# Mutating a minibinder against a TetR family regulator

The target was a TetR family transcriptional regulator from *Thalassovita taeanensis*.

Target sequence: MRKRGSKGEHTKLALRQNAISLLYKHGYEGMSLRLLARETGLQAGSIYNYIDSKEEFVAQIVCDTLRELVDAILESFEDNDQVKEKLRKYVSTLVDWNTLRKHEAVISQSETRMLPKSFLNEFMKLRREFEMIGLRLIEEGVEEGVFRVSDPILASIAMYNLLMGIAVWYKDDGRLGADELKIEYYTLIENMLGVRSSLNG

Starting binder sequence: MSFFFFFDFDFFDGDDDDDSSFKNYLKNFIALYKKLAESGDDSNLEAIKEAFLEDLRLMLKYYFGYSDEEVDEVLEKLAKQ

Computed backbone of the complex, before any changes:
């Protein structure tokens, strides 16, 4: 006898997962509630028991996925981590996000025009929170003399674009696994930040 | 300059074939690289340019399946603009 994950909760989870897949495949305009109901095995009218509006439902998914990313990065950091270890965890988390959670990664990077006004402030706050994690990490490394960066803001923008771009091009076709990709991007970003190593930063 | 100017939701227009979306991404990536290349001789800026070139190399090799020779040809064309 199940106390949590009742029929209604299981259906909400299925709707969310199918919506993410449909949004990724078809974009916002290509996902209808009718299509979503069919993909979830609901009769068309039944979906309105769960979803009042497509706009609010998608906006909540977008905000939830961005919150999940922010939490995953921050939770990876341990109190005694040195800045290089934080960088490795930051890169590793973002590579995983942009490969293993590719659909979520793509839909969470939406422009504001599809968000209802009531969600815009929450989304922008979450996006700023995410952006500040990378910037503060670079600033910490510069202050400690580990990174050699004259423009931390520009470097953080570059780091963001390099890592988030993975979701656009990466295919899990056996030629380059996610673990190998972590090594490639960590090396690439260390070089960009002038990180001191056994050879050079 | 916005963190998100390369990646908006409309970039993926719902087409199962991602080629048009990737081509737009690549165009914007090359435009950013050229802006960085034009901005001066800051050594940190040069490191950023090199990182974008290495990222492009990965994309060409593992997204398009380019041979090493094909990758080199693209990078040479970009450098000569």
């Amino acid at each position: 006898m199940r106390k949590r994950g009742s029929k209604g909760e299981h259906t909400k989870l299925a709707l969310r997962q199918n919506a993410i897949s449909l949004l990724y495949k078809h974009g916002y305009e290509g996902m209808s509630l009718r299509l979503l109901a069919r993909e979830t095995g609901l009769q068309a009218g039944s979906i309105y028991n769960y979803i009042d509006s497509k706009e609010e439902f998608v906006a909540q998914i977008v905000c939830d996925t961005l919150r999940e990313l922010v939490d995953a990065i921050l939770e990876s950091f341990e109190d005694n981590d040195q800045v290089k270890e934080k960088l490795r965890k930051y890169v590793s988390t973002l590579v995983d996000w942009n490969t293993l959670r590719k659909h979520e990664a793509v839909i969470s990077q939406s422009e504001t025009r599809m968000l209802p006004k009531s969600f815009l402030n929450e989304f922008m706050k979450l996006r700023r929170e995410f952006e500040m994690i990378g910037l503060r990490l670079i600033e910490e490394g510069v202050e400690e003399g580990v990174f050699r960066v004259s423009d931390p803001i520009l470097a953080s923008i570059a780091m963001y674009n390099l890592l988030m771009g993975i979701a656009v091009w990466y295919k899990d076709d056996g030629r380059l696994g996610a673990d190998e990709l972590k090594i490639e991007y960590y090396t690439l970003i260390e070089n960009m930040l002038g990180v001191r190593s056994s050879l050079n930063g | 300059m916005s963190f998100f100017f390369f990646f908006d939701f409309d970039f993926f227009d719902g087409d199962d074939d991602d080629d048009s979306s990737f081509k737009n991404y690549l165009k914007n990536f090359i435009a950013l690289y050229k802006k960085l290349a034009e901005s001066g001789d800051d050594s940190n800026l040069e490191a950023i340019k090199e990182a974008f070139l290495e990222d492009l190399r990965l994309m060409l090799k593992y997204y398009f399946g380019y041979s090493d020779e094909e990758v080199d040809e693209v990078l040479e064309k970009l450098a000569k603009q």

All structures and outcomes here came from computed predictions, and no affinity was measured.

## Helix 2 and the N-terminal loop

The first mutant, M59L in binder helix 2, had lower predicted affinity than the starting design. Methionine and leucine both lay against target Trp169, although some distant loop contacts disappeared. The flexible, unbranched methionine may have fitted the indole ring better.

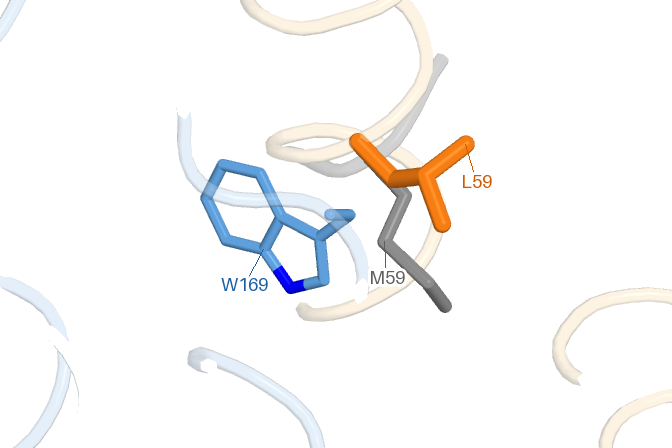
M59L beside target Trp169, with the old side chain in gray, the new one in orange and target residues in blue. Dashes in these pictures mark polar contacts in a single prediction; the text counts only contacts that most of the models share.

F7L, in the binder's N-terminal loop, left predicted affinity essentially unchanged and was not kept. Leucine retained phenylalanine's contacts with target Gln109 and Val168 but lost Met164 and Gly165. Binder Asp10 also lost its salt bridge to target Arg113, suggesting that these loop interactions contributed little.

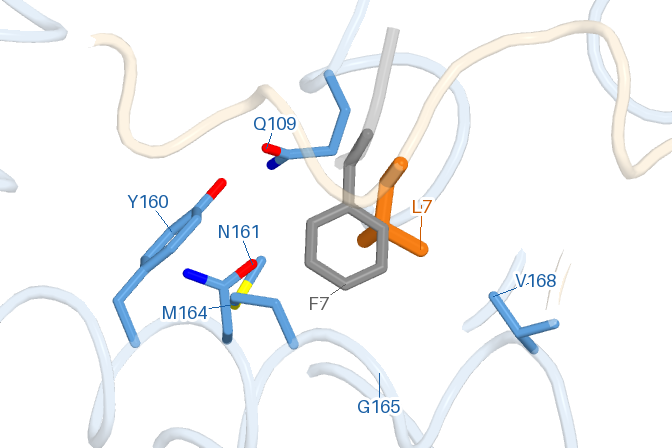
F7L with target Gln109, Met164, Gly165 and Val168.

Combining F12W in the loop with K61E and Y63L in helix 2 gave a mutant inferior by the score. Binder Trp12 gave up target Val168 but hydrogen-bonded to the backbone of target Tyr24, and binder Glu61 formed a salt bridge with target Arg175. Binder Leu63 kept target Trp169 while losing the tyrosine's packing and backbone hydrogen bond with target Lys171. The new polar contacts did not ensure a net gain.

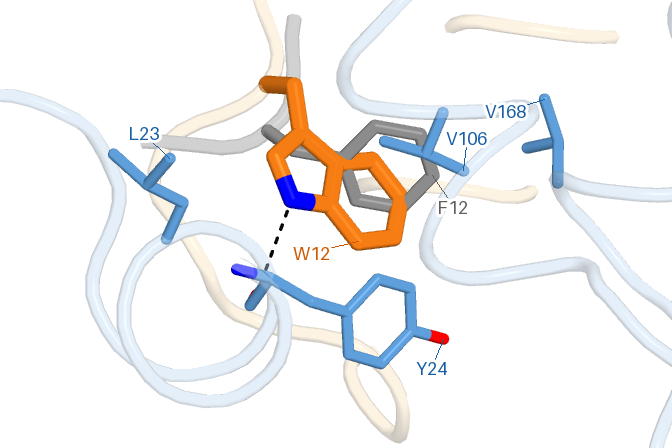
F12W with target Leu23, Tyr24, Val106 and Val168.

With A51D, D55E and L58V, all in helix 2, predicted affinity decreased sharply. No reliable pose emerged. Previously, binder Ala51 had touched target Leu188 and Met192, binder Asp55 had hydrogen-bonded to target Tyr185, and binder Leu58 had rested on target Trp169, Glu184 and Tyr185. Burying a charge at position 51 was a plausible cause, though not an isolated one.

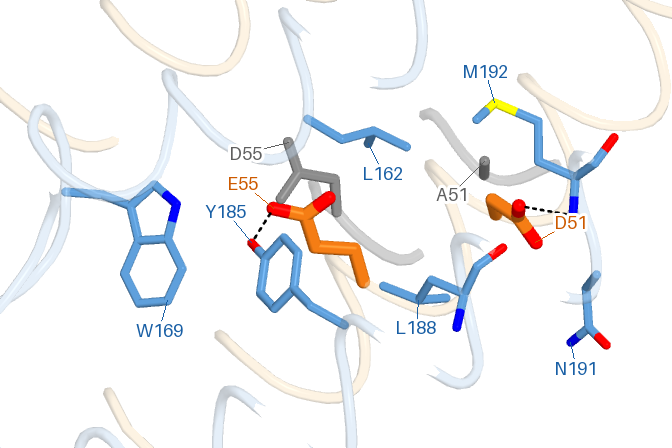
D55E and A51D with target Leu162, Trp169, Tyr185, Leu188 and Met192.

## Helix 1 and the helix 2 contact face

S21R, in helix 1, increased predicted affinity and became the best design so far. Serine had made no lasting contact, whereas arginine lay against target Tyr24 and hydrogen-bonded to both its side chain and its backbone. Its length and hydrogen-bond donors probably let it engage a site beyond serine's reach.

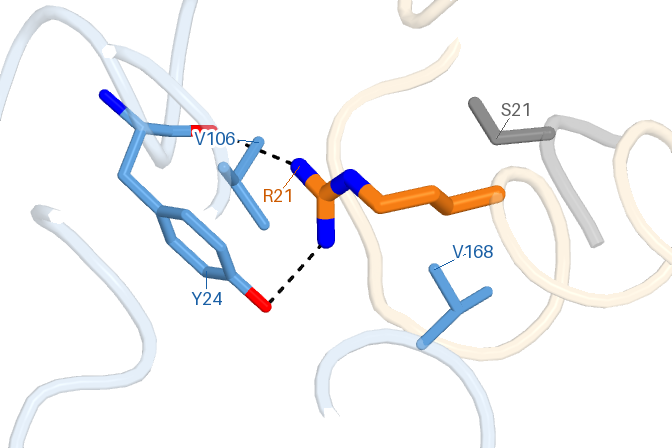
S21R with target Tyr24, Val106 and Val168.

The next mutant joined D10E in the loop to A47L and D55P in helix 2, and was far inferior by the score to the S21R design. Binder position 10 lost a marginal contact with target Glu111, and position 47 still touched target Met192. Binder Pro55 packed on target Leu162, Tyr185 and Leu188 but lacked aspartate's hydrogen bond to Tyr185. Proline also disrupts helices, making it the likeliest culprit.

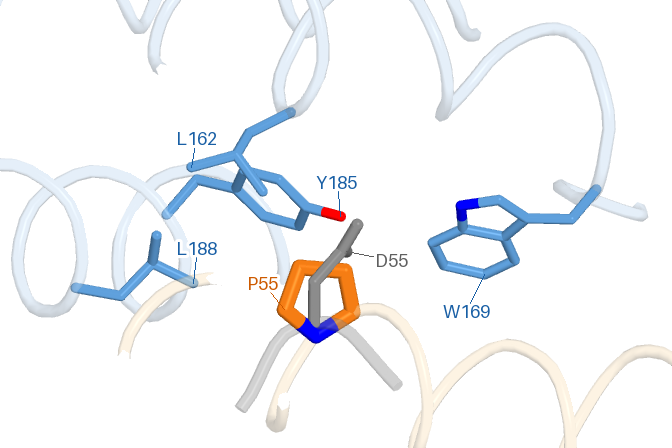
D55P with target Leu162, Trp169, Tyr185 and Leu188.

Predicted affinity decreased when Y63L was made alone in helix 2. Like tyrosine, leucine contacted target Trp169 and Lys171, while binder Asn44 lost a hydrogen bond to target Ser150. A flat ring may have covered this site better, an inference consistent with the earlier mutant containing Y63L.

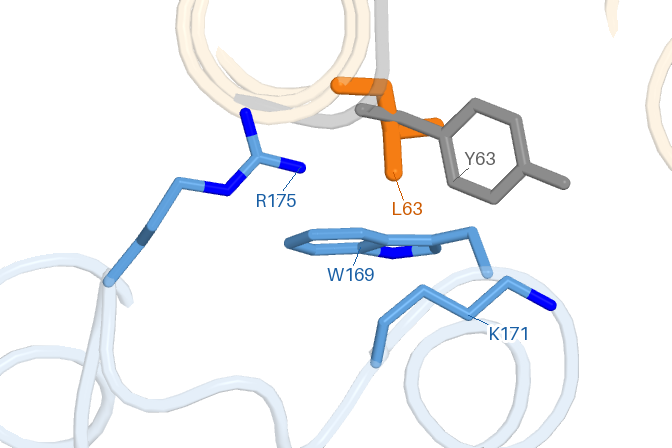
Y63L with target Trp169, Lys171 and Arg175.

D19F and F22H in helix 1, together with F52I in helix 2, caused a large decrease in predicted affinity. Binder position 19 stayed clear of the target. Binder His22 preserved the contacts with target Val168 and Trp169 and added a hydrogen bond to the Val168 backbone. Binder Ile52 only grazed target Leu162, whereas phenylalanine had packed against it and Ala158. Lost hydrophobic bulk at position 52, or added polarity at 22, could have been responsible.

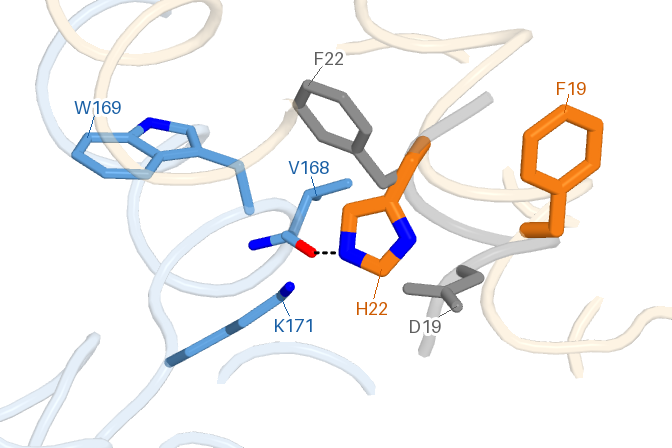
F22H and D19F with target Val168, Trp169 and Lys171.

Also far inferior by the score was the combination of R21Y in helix 1 with A51N and L58E in helix 2. Its pose was too uncertain to interpret. It removed the arginine that engaged target Tyr24, put a polar group where alanine had met target Leu188 and Met192, and introduced an acid where leucine had adjoined target Glu184. Any of these could have contributed.

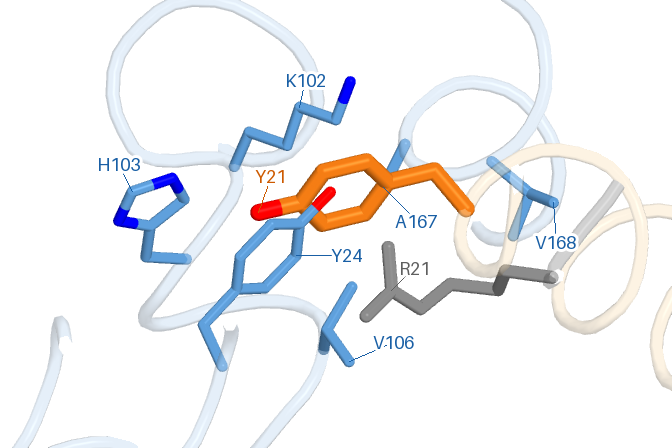
R21Y, laid onto the earlier design's pose, with target Tyr24, Val106 and Val168.

## Side chains facing target Leu154, Val168 and Trp169

L36A, in helix 1, decreased predicted affinity. Alanine touched target Leu154, although leucine had made no consistent target contact, so the contacts did not explain the result. The larger side chain may have supported the binder's own packing.

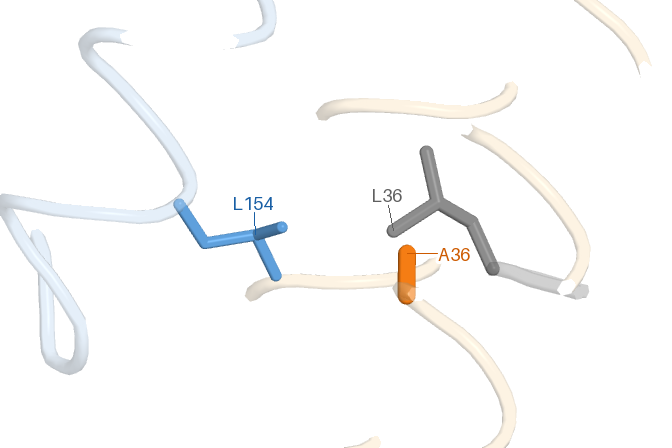
L36A beside target Leu154, with the old binder laid onto the new pose.

By the score, Y25F in helix 1 was level with the best design so far, and it was not kept. Both rings rested on target Gly165 and Val168, so the hydroxyl appeared dispensable at this nonpolar patch.

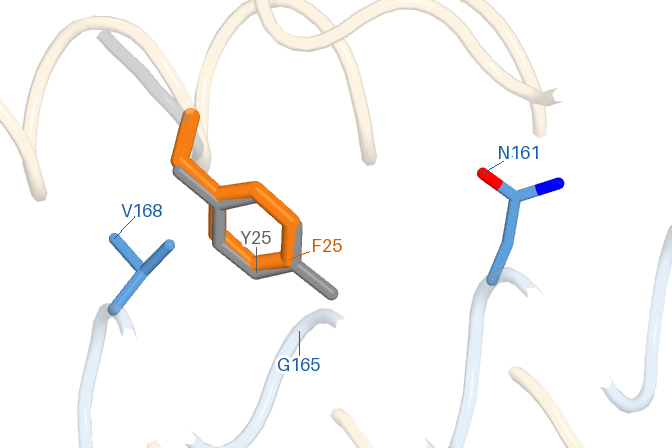
Y25F with target Asn161, Gly165 and Val168.

A mutant carrying F6L and F7I in the loop and Y62M in helix 2 showed no appreciable change in predicted affinity and was set aside. Binder Leu6 kept target Asn161 and added a hydrogen bond through its own backbone, while binder Ile7 retained only target Val168 from a broader patch. Binder Met62 preserved tyrosine's contacts with target Arg175 and Leu176 and also reached Trp169. These positions seemed to tolerate other hydrophobic residues, although gains and losses could have cancelled.

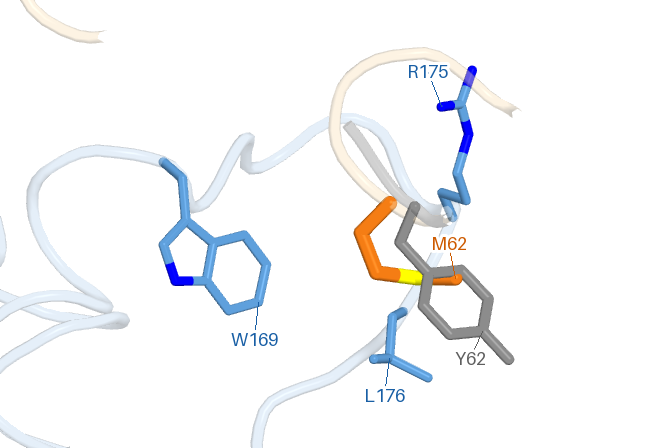
Y62M with target Trp169, Arg175 and Leu176.

D17Q, Y25F and L36I, all in helix 1, were together superior by the score and joined S21R in the best design so far. Binder Gln17 brushed target Tyr24 through Gly27, where aspartate had made no stable contact. Binder Phe25 stayed on target Gly165 and Val168, binder Ile36 reached target Leu154, and binder Tyr62 gained target Trp169. Since Y25F alone had been neutral, the other mutations probably mattered more. Touching Leu154 was not a sufficient explanation, because Ala36 had done so too.

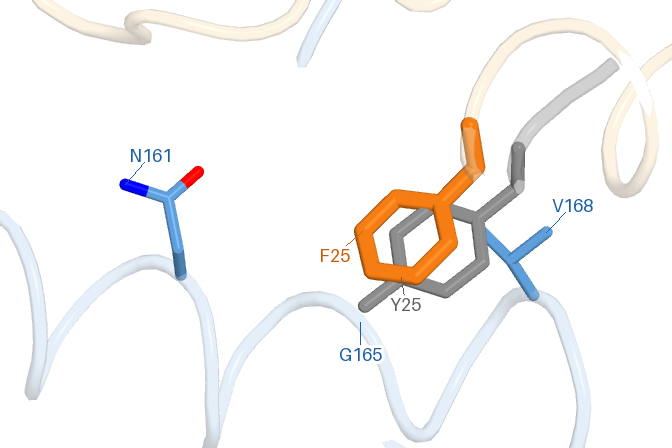
Y25F with target Asn161, Gly165 and Val168.

## The hydrophobic face of helix 2

I48K, in helix 2, decreased predicted affinity steeply. Isoleucine had nestled against target Leu154 and Met192, and with lysine no dependable pose was found. The cost of placing a charge in this hydrophobic site was the probable reason.

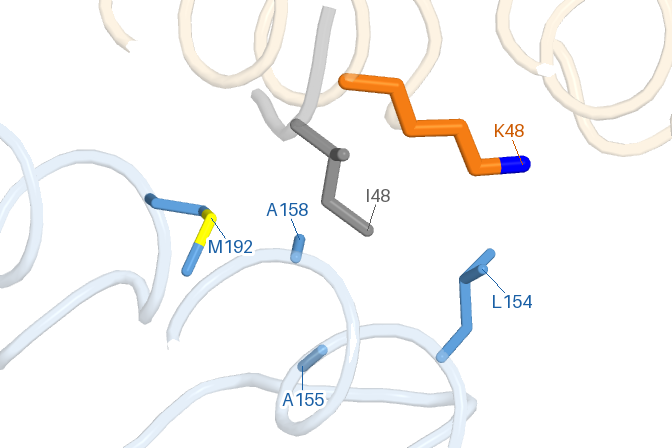
I48K, laid onto the earlier design's pose, with target Leu154, Ala155, Ala158 and Met192.

Repeated on the best design so far, M59L was far inferior by the score. Leucine again touched target Trp169, but binder Tyr62, a helical turn away, lost its contact with that residue. This fitted a preference for methionine's shape, though the contacts hardly accounted for so large a decrease.

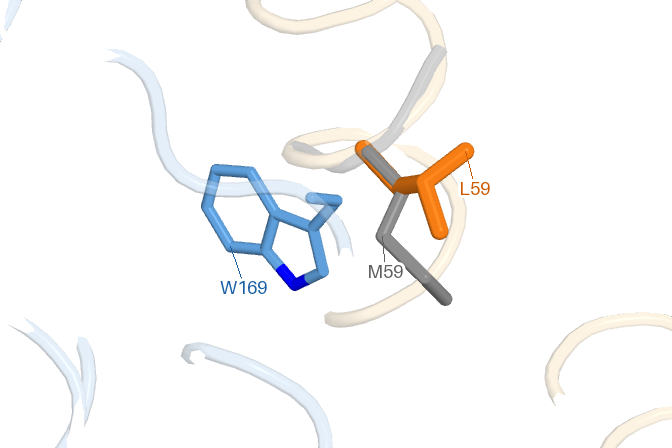
M59L beside target Trp169.

F52L, L58F and Y62D, all in helix 2, produced a large decrease in predicted affinity. Binder Leu52 lost target Ala158 and scarcely reached Leu162, while binder Phe58 extended its packing to target Leu176 and Leu181. Binder Asp62 formed a salt bridge with target Arg175 but lost Leu176, and the backbone hydrogen bonds from binder positions 61 and 62 to Arg175 disappeared. The additions apparently failed to offset the losses, but no single mutation could be blamed.

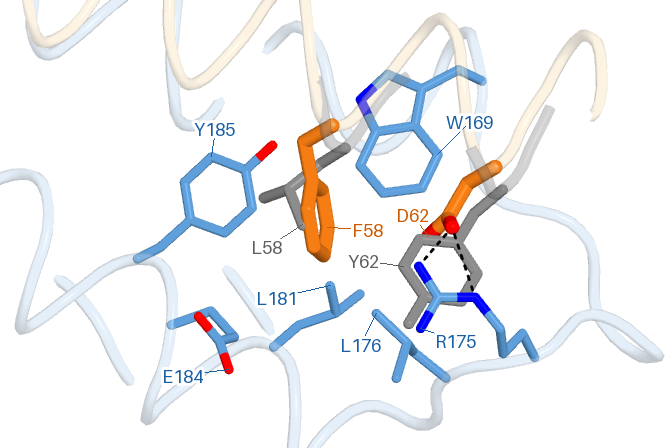
L58F and Y62D with target Trp169, Arg175, Leu176, Leu181, Glu184 and Tyr185.

## What the predictions favored

The best design overall carried D17Q, S21R, Y25F and L36I. It was superior to the start by the score, and its interface was modelled with confidence.

Final binder sequence: MSFFFFFDFDFFDGDDQDDSRFKNFLKNFIALYKKIAESGDDSNLEAIKEAFLEDLRLMLKYYFGYSDEEVDEVLEKLAKQ

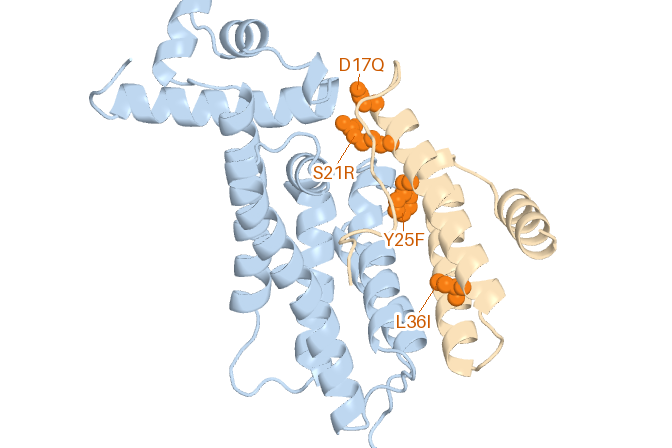
The final complex, with the target in pale blue, the binder in pale orange and side chains that differ from the start as orange spheres.

The predictions favored a largely hydrophobic face on binder helix 2. Single mutations supported Ile48 against target Leu154 and Met192, and Met59 and Tyr63 against target Trp169. Evidence from combined mutations was less direct, but favored a small Ala51 by target Leu188, an aromatic Phe52 by target Ala158, Asp55 hydrogen-bonded to target Tyr185, Leu58 by target Trp169, and a sizeable, largely nonpolar residue at binder position 62.

On binder helix 1, the predictions favored a long hydrogen-bond donor, Arg21, at target Tyr24, aromatic rings at positions 22 and 25 over target Val168, and a hydrophobic residue larger than alanine at position 36. The N-terminal loop appeared more forgiving. The changes to avoid were lysine at binder position 48, leucine at 59 or 63 and, less certainly, polar groups at 51 or 58, proline at 55, and giving up packing for a salt bridge to target Arg175.